The target is ribulose-phosphate 3-epimerase from the Terrabacteria group.

Target sequence: MIKIAPSILSADFSRLGEQVEMLEKGGADYIHIDIMDGHFVPNLTFGPIVVKAIRNRTQLPFDVHLMMTNPMDYIDGFFLGRG

Starting binder sequence: RPSPPVTLPLDGSAVVRLRPGEPLRVRLGRSPRSRAILQLPRVRRPERVRFPMFAPDGTLVLVEARITPRPDGLTAELRSRVLRPL

Here is the predicted structure of the unmutated complex.
């Protein structure tokens, strides 16, 4: 059975809740969330506050990809289902 | 570790060959931010799936993937269609 995880990295962040709902309505199985801290990679994306804000906009599981130098310090904040 | 993503042009198509168990990683156009990952376990017959992605400007794109089994893996044929705004 095929599982599909589109990323929100290029979503319209001023309407992120709506963008997440569009992915679910369109047939996604997971929401892929790239967490970048600006140190492990030269980009900065989202913190746990953003993930928390969109949690209730969908029933889909989140596929959280931590690209950070000290991910263990932040696991509780992200409710990580991704290793 | 993973194979590089297949680049799928906006309003275009792409074909990629995958090894057994290899996930399909899709990038729309030139943007590293427009990505999706498909897990393809045990595809034994041709399958067709449709799913959304966001183009670099946040526009919704419908992607259709036709997954065809081969003796040593899979062939994925991808087509994208930008859905007009919004």
């Amino acid at each position: 059975m095929i599982k599909i995880a589109p990323s929100i990295l290029s979503a319209d962040f001023s309407r992120l809740g709506e963008q997440v709902e569009m992915l679910e309505k369109g047939g996604a199985d997971y929401i892929h969330i790239d967490i970048m801290d600006g140190h492990f990679v030269p980009n900065l994306t989202f913190g746990p506050i953003v993930v928390k804000a969109i949690r209730n906009r969908t029933q889909l599981p989140f596929d959280v990809h931590l690209m950070m130098t000290n991910p263990m310090d932040y696991i509780d904040g992200f409710f990580l289902g991704r290793g | 570790r993973p194979s590089p993503p297949v680049t799928l042009p906006l309003d275009g198509s792409a074909v990629v060959r995958l090894r057994p168990g290899e996930p399909l990683r899709v990038r729309l156009g030139r943007s590293p931010r427009s990505r999706a990952i498909l897990q393809l376990p045990r595809v034994r017959r041709p399958e067709r799936v449709r799913f959304p992605m966001f183009a670099p400007d946040g526009t919704l794109v419908l992607v259709e993937a036709r997954i065809t089994p081969r003796p040593d893996g899979l062939t994925a044929e991808l087509r994208s269609r930008v859905l007009r705004p919004l």

All structures and binding effects here are model predictions, and experiments might show otherwise.

## Mutant 1

The mutations are L to A at position 38 and R to K at position 50. Binder L38 rests on target I4, while R50 only grazes target G26. Carrying both, the binder is predicted to attach less firmly than the starting design, which remains the baseline. No reliable pose emerges. Lost hydrophobic bulk at 38 is a plausible cause, though this pair cannot separate the two effects.

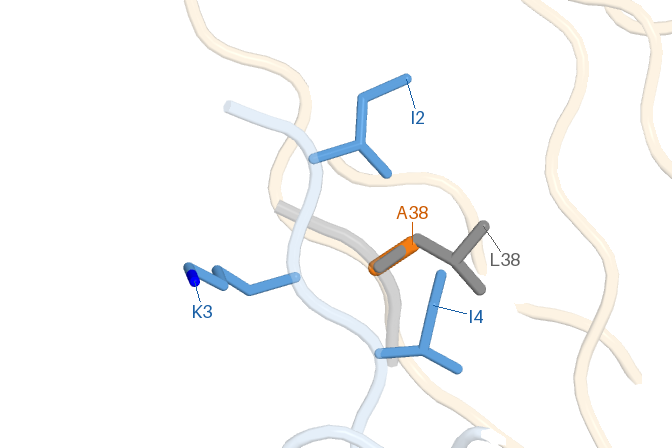
L to A at position 38 near target I2, K3 and I4, with the old side chain gray, the new one orange and target residues blue. Throughout, dashed lines are the polar contacts of just the one model drawn; a bond that most other predictions lack is treated as absent in the text.

## Mutant 2

The mutation is Q to F at position 39, a strand residue that lies against target K3 and shares a backbone hydrogen bond with it. For this binder, predicted association is favored over the baseline, and F39 is carried forward. The contacts stay the same, so the gain may come from the ring better covering the lysine's aliphatic stem.

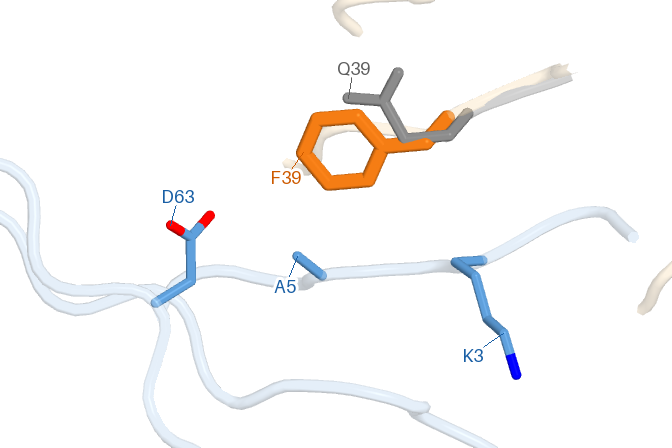
Q to F at position 39, with target K3, A5 and D63.

## Mutant 3

This mutant combines R to H at position 33, F to Y at position 51 and I to Y at position 67. Binder R33 touches target L9 and hydrogen-bonds to its backbone; F51 and I67 contact target I4 and I2, respectively. There is reason to expect much weaker binding, and the baseline stands. The complex cannot be modelled with confidence. Hydroxyl groups may suit the two isoleucines poorly, but no mutation is isolated.

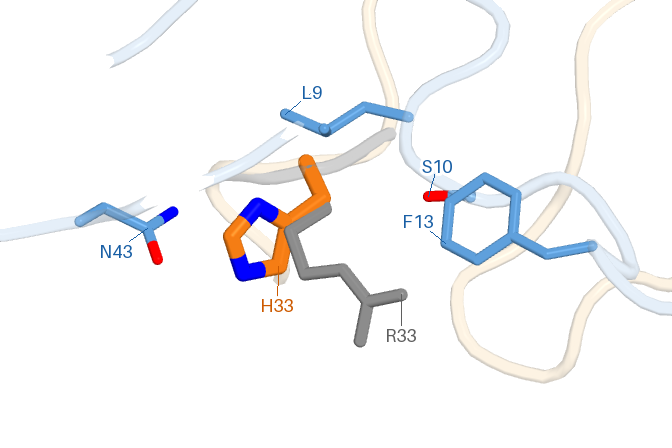
R to H at position 33, with target L9, S10, F13 and N43.

## Mutant 4

The mutations are R to Y at position 35 and P to V at position 52. Binder R35 pairs with the backbone of target S7 and forms a salt bridge with target D34; P52 lies on target L23 and G26. The predicted outcome for target engagement is an improvement, and both mutations enter the baseline. Y35 keeps the backbone bond, lies against target S7, H32 and D34, and hydrogen-bonds to the last two. V52, which has the amide hydrogen that proline lacks, gains a backbone bond with target G26. Either could contribute.

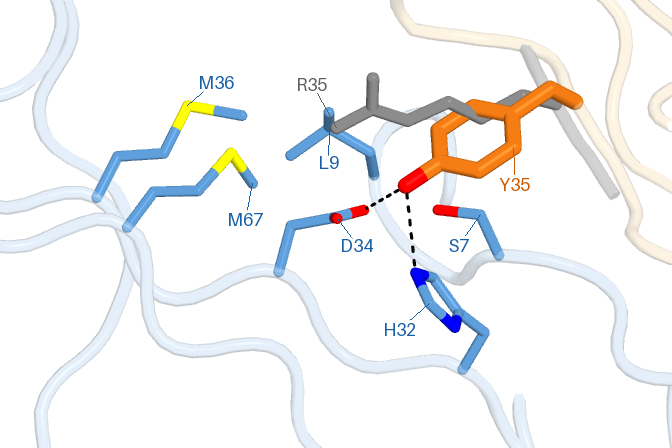
R to Y at position 35, with target residues including S7, H32 and D34.

## Mutant 5

The mutation is I to F at position 37, where the binder strand pairs with target A5 and the side chain meets target H32. This mutant is computed to bind about as strongly as the baseline, so I37 stays. F37 keeps both contacts, while packing on target I4 shifts from binder V49 to L38. Either hydrophobic side chain appears adequate.

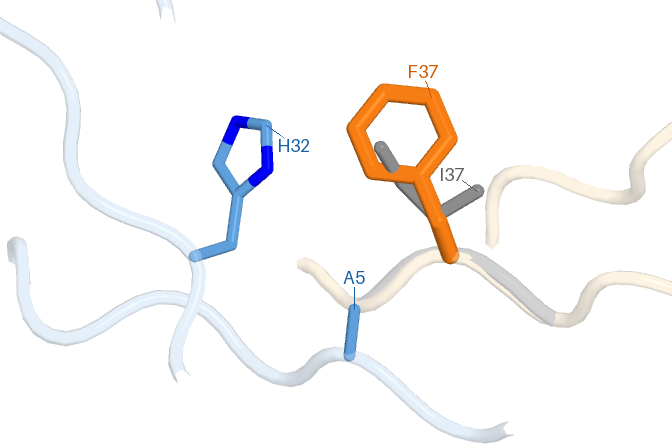
I to F at position 37, with target A5 and H32.

## Mutant 6

R to K at position 50 now appears alone, at a strand residue that just brushes target G26 and G27. The predicted consequence is preserved binding, and R50 is retained. K50 is similarly peripheral and keeps the charge. Although the baseline has since changed, this points to the alanine at 38 as the likelier problem in mutant 1.

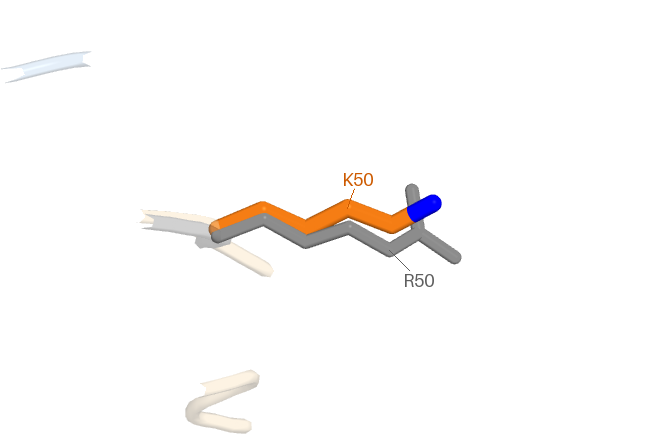
R to K at position 50, with no target residue close enough to be drawn.

## Mutant 7

The mutations are L to M at position 40, V to L at position 52 and M to W at position 53. Binder L40 contacts target I2, V52 bonds to and rests on target G26, and M53 skims target P6 and L23. With these mutations, the binder is expected to attach far less firmly, and none is kept. M40 and L52 retain their contacts and W53 settles on target P6. Binder R33 loses a bond to target S10 as F54 gains one, and P41 leaves target M1. The bulky tryptophan may displace the binder, but the contacts do not clearly explain so large a loss.

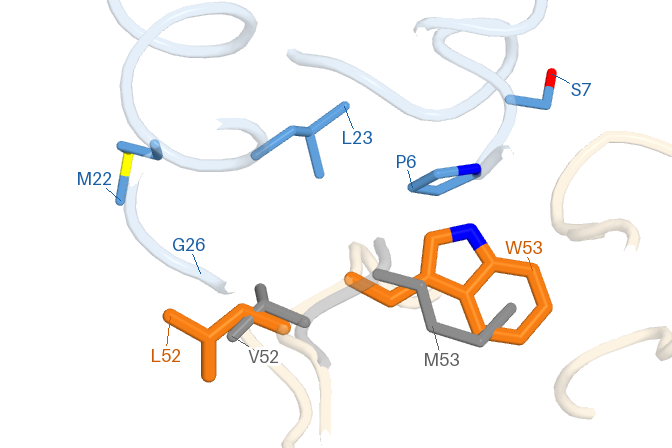
V to L at position 52 and M to W at position 53, with target P6, S7, M22, L23 and G26.

## Mutant 8

This mutant has I to T at position 37 and L to E at position 38. Binder I37 pairs with target A5 and touches target H32; L38 now only grazes target K3 and I4. Predicted association is strongly disfavored relative to the baseline, which is kept. No dependable pose results. Both mutations make the pairing strand more polar, and a charge near target I4 could be costly.

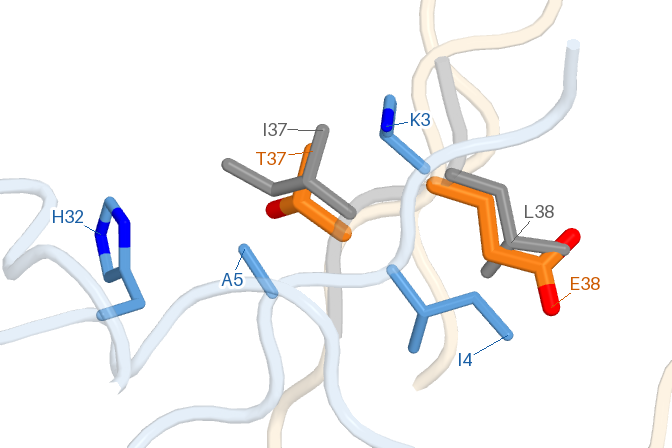
I to T at position 37 and L to E at position 38, with target K3, I4, A5 and H32.

## Mutant 9

The mutations are S to T at position 34, L to M at position 38 and F to M at position 51. Binder S34 hydrogen-bonds to target S10, L38 lies at the edge of target K3 and I4, and F51 presses on that isoleucine. These mutations are expected to make binding much weaker, and all are dropped. The binder's placement is uncertain. Hydrophobicity is largely conserved, so side-chain shape may matter, though the responsible position is unknown.

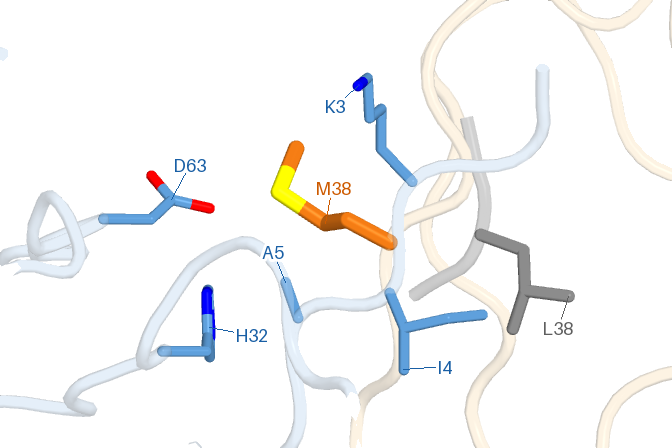
L to M at position 38, with target K3, I4, A5, H32 and D63.

## Mutant 10

The mutation is E to Y at position 47, a strand residue in contact with target I2. The modelled outcome is a loss in engagement, so E47 remains. Y47 still touches target I2, but binder L40, V43 and I67 all lose it. Binder P41 gains that contact and L38 gains target I4, apparently without compensating. The ring probably crowds the existing hydrophobic cluster.

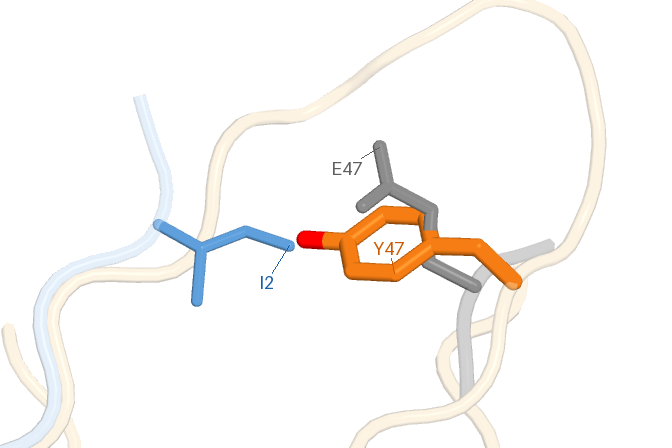
E to Y at position 47, with target I2.

## Mutant 11

The mutation is V to I at position 52, which sits on target G26 and bonds to its backbone. Predicted binding is about as strong as that of the baseline, which keeps V52. I52 makes the same contacts, suggesting that the extra carbon adds little.

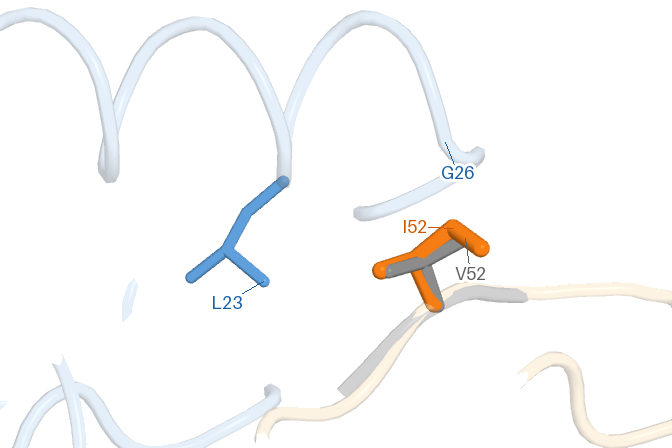
V to I at position 52, with target L23 and G26.

## Mutant 12

The mutation is I to N at position 67, a strand residue that helps surround target I2. The computed consequence is greatly weakened binding, and I67 stays. No convincing pose is found. A polar amide probably suits this hydrophobic cluster poorly and may also unsettle the binder's fold.

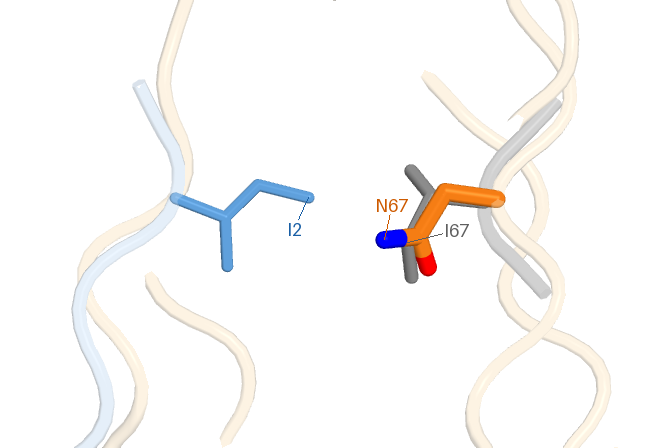
I to N at position 67 beside target I2, with the mutant laid onto the earlier design's pose.

## Mutant 13

The mutations are A to D at position 36 and F to A at position 54. Binder A36 lies against target P6, and F54 spans target S10, A11, Q19 and L23. Carrying this pair, the binder is predicted to attach far less firmly, leaving the baseline unchanged. The pose is unresolved. A charge against the proline or the removal of most of side chain 54 could each account for this.

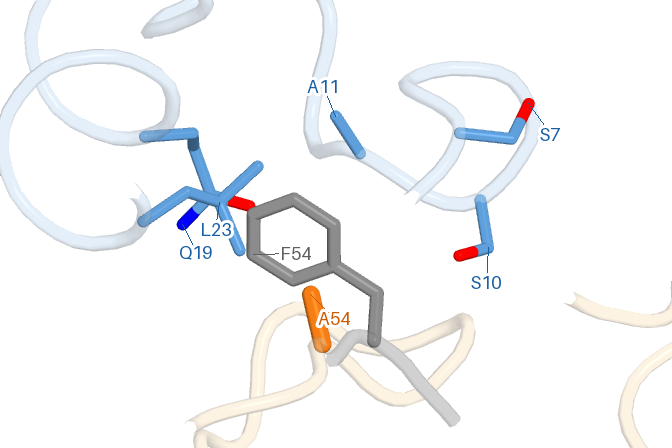
F to A at position 54, with target S7, S10, A11, Q19 and L23.

## Mutant 14

The mutation is F to V at position 54, again replacing the ring that covers target S10, A11, Q19 and L23. Modelled association is favored over the baseline, and V54 is adopted. It touches target A11 and L23, and its backbone bonds to target S10. Binder G58 gains backbone bonds to target S10 and Q19, while R33 trades one bond to that serine for packing. A smaller hydrophobic side chain may let the neighboring backbone approach more closely.

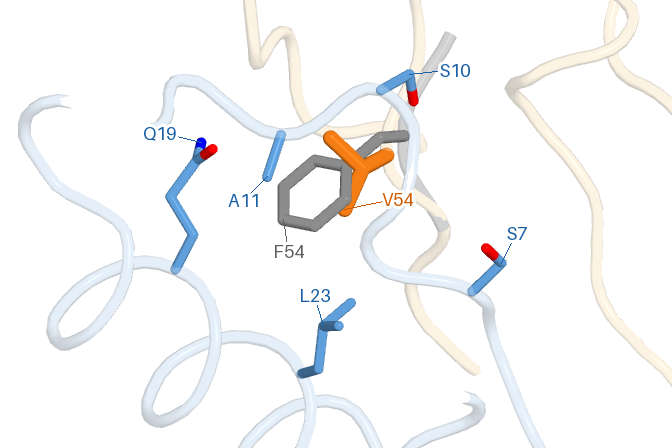
F to V at position 54, with target S7, S10, A11, Q19 and L23.

## Mutant 15

The mutation is P to D at position 41, a loop residue resting on target M1. Binding is expected to be neither stronger nor weaker, and P41 is retained. D41 exchanges that packing for a backbone bond with target M1, and contacts around target S10 reshuffle. The changes seem to offset one another.

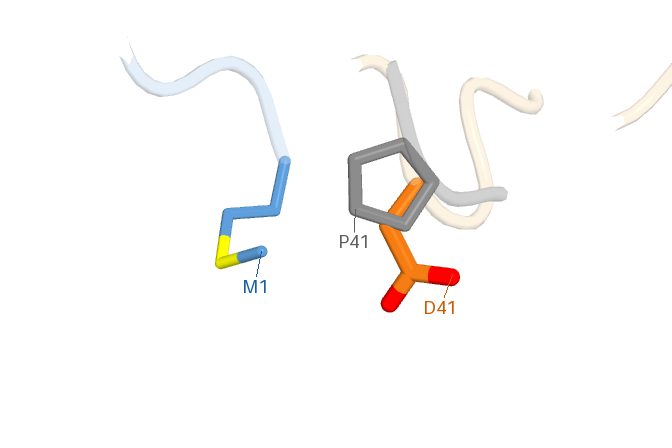
P to D at position 41, with target M1.

## Mutant 16

V to P at position 52 restores the starting residue. In this baseline, V52 touches target L23 and G26 and bonds to the glycine's backbone. The predicted outcome is a loss, so V52 stays. P52 contacts target L23, G26 and G27 but lacks the backbone bond. Binder G58 also loses its bond to target S10, although R33 gains one to target L9. The amide hydrogen at 52 likely matters, which suggests that valine contributes to the gain in mutant 4.

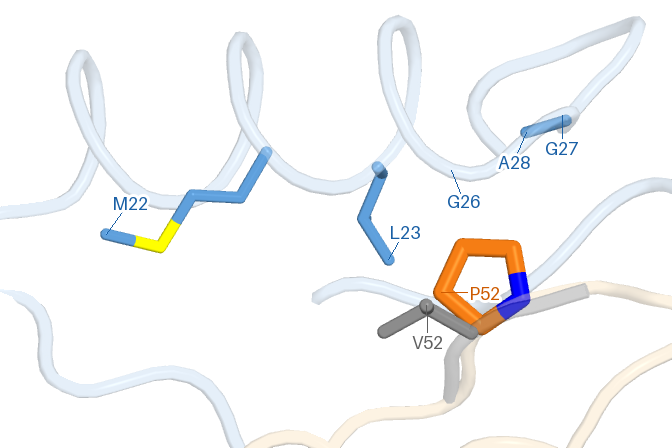
V to P at position 52, with target M22, L23, G26, G27 and A28.

## Mutant 17

The mutations are R to T at position 33, P to V at position 41 and V to W at position 54. Binder R33 touches target L9 and S10 and pairs with the serine's backbone, P41 rests on target M1, and V54 bonds to target S10 and touches target A11 and L23. This mutant is computed to bind much more weakly than the baseline and is set aside. T33 loses the backbone bond, V41 gains one with target M1, and W54 spreads over target S10, Q19, M22 and L23. Binder G58 loses its bond to target S10, and Y35 and V43 lose packing. Excess bulk at 54 is a plausible but unisolated cause.

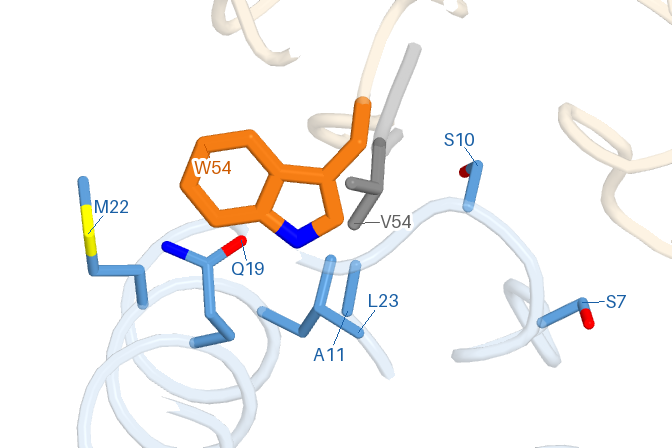
V to W at position 54, with target S7, S10, A11, Q19, M22 and L23.

## Mutant 18

This mutant combines R to A at position 33, V to L at position 54 and D to R at position 57. Binder R33 engages target L9 and S10, V54 engages target S10, A11 and L23, and loop residue D57 barely reaches target S10 and D12. The predicted consequence is strengthened binding, and all three join the baseline. A33 keeps target L9 and adds a backbone bond to target S10, with which R57 now also pairs. L54 lies on target S10, A11 and L23, though binder V52 leaves that leucine. Closer backbone bonding around the serine may explain the shared gain.

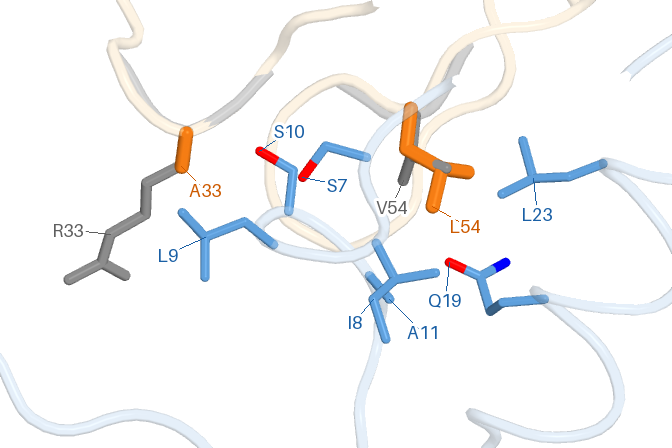
V to L at position 54 and R to A at position 33, with target residues including L9, S10, A11 and L23.

## Mutant 19

The mutations are E to Y at position 47 and V to S at position 52, whose original residues contact target I2 and G26, respectively. With both, the binder is expected to attach far less firmly, and the baseline holds. No trustworthy pose emerges. Y47 is already unfavorable alone in mutant 10, and the small, polar serine may add to the cost.

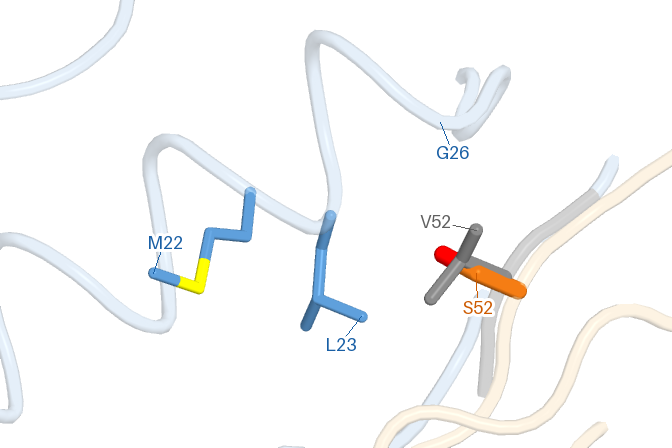
V to S at position 52 near target M22, L23 and G26, with the mutant laid onto the earlier design's pose.

## Final design and target preferences

Mutant 18 is the best overall, with a confidently modelled interface and far stronger predicted binding than the start. It carries the new residues A33, Y35, F39, V52, L54 and R57.

Final sequence: RPSPPVTLPLDGSAVVRLRPGEPLRVRLGRSPASYAILFLPRVRRPERVRFVMLAPRGTLVLVEARITPRPDGLTAELRSRVLRPL

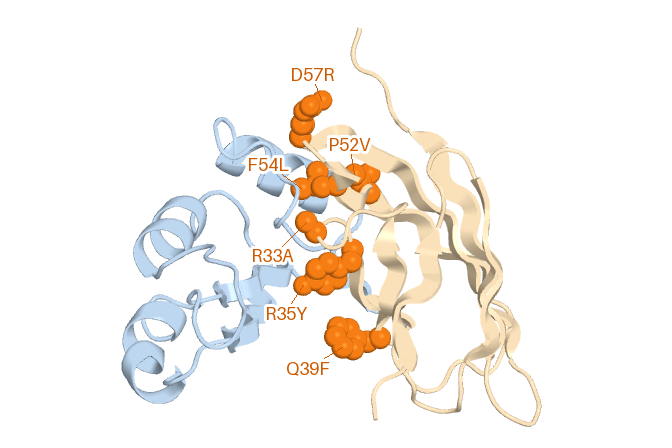
The final complex, with the target pale blue, the binder pale orange and side chains that differ from the start as orange spheres.

The predictions favor a binder strand whose positions 35, 37 and 39 pair with the backbone of target S7, A5 and K3. Its preferred side chains are an aromatic at 39, I or F at 37 and possibly tyrosine at 35, facing target H32 and D34. Binder L40, V43, V49, F51 and I67 provide hydrophobic cover for target I2 and I4, and A36 and L38 appear best left alone.

They also favor V or I at binder position 52, bonded to target G26, and a medium aliphatic residue at 54, with backbone bonds from 33, 34, 57 and 58 converging on target S10. Positions 41 and 50 tolerate the single substitutions tried.

The predictions argue against tyrosine at 47, proline at 52 and asparagine at 67. Acidic residues at 36 or 38 and tryptophan at 53 or 54 also look unfavorable, though that evidence comes only from combined mutations.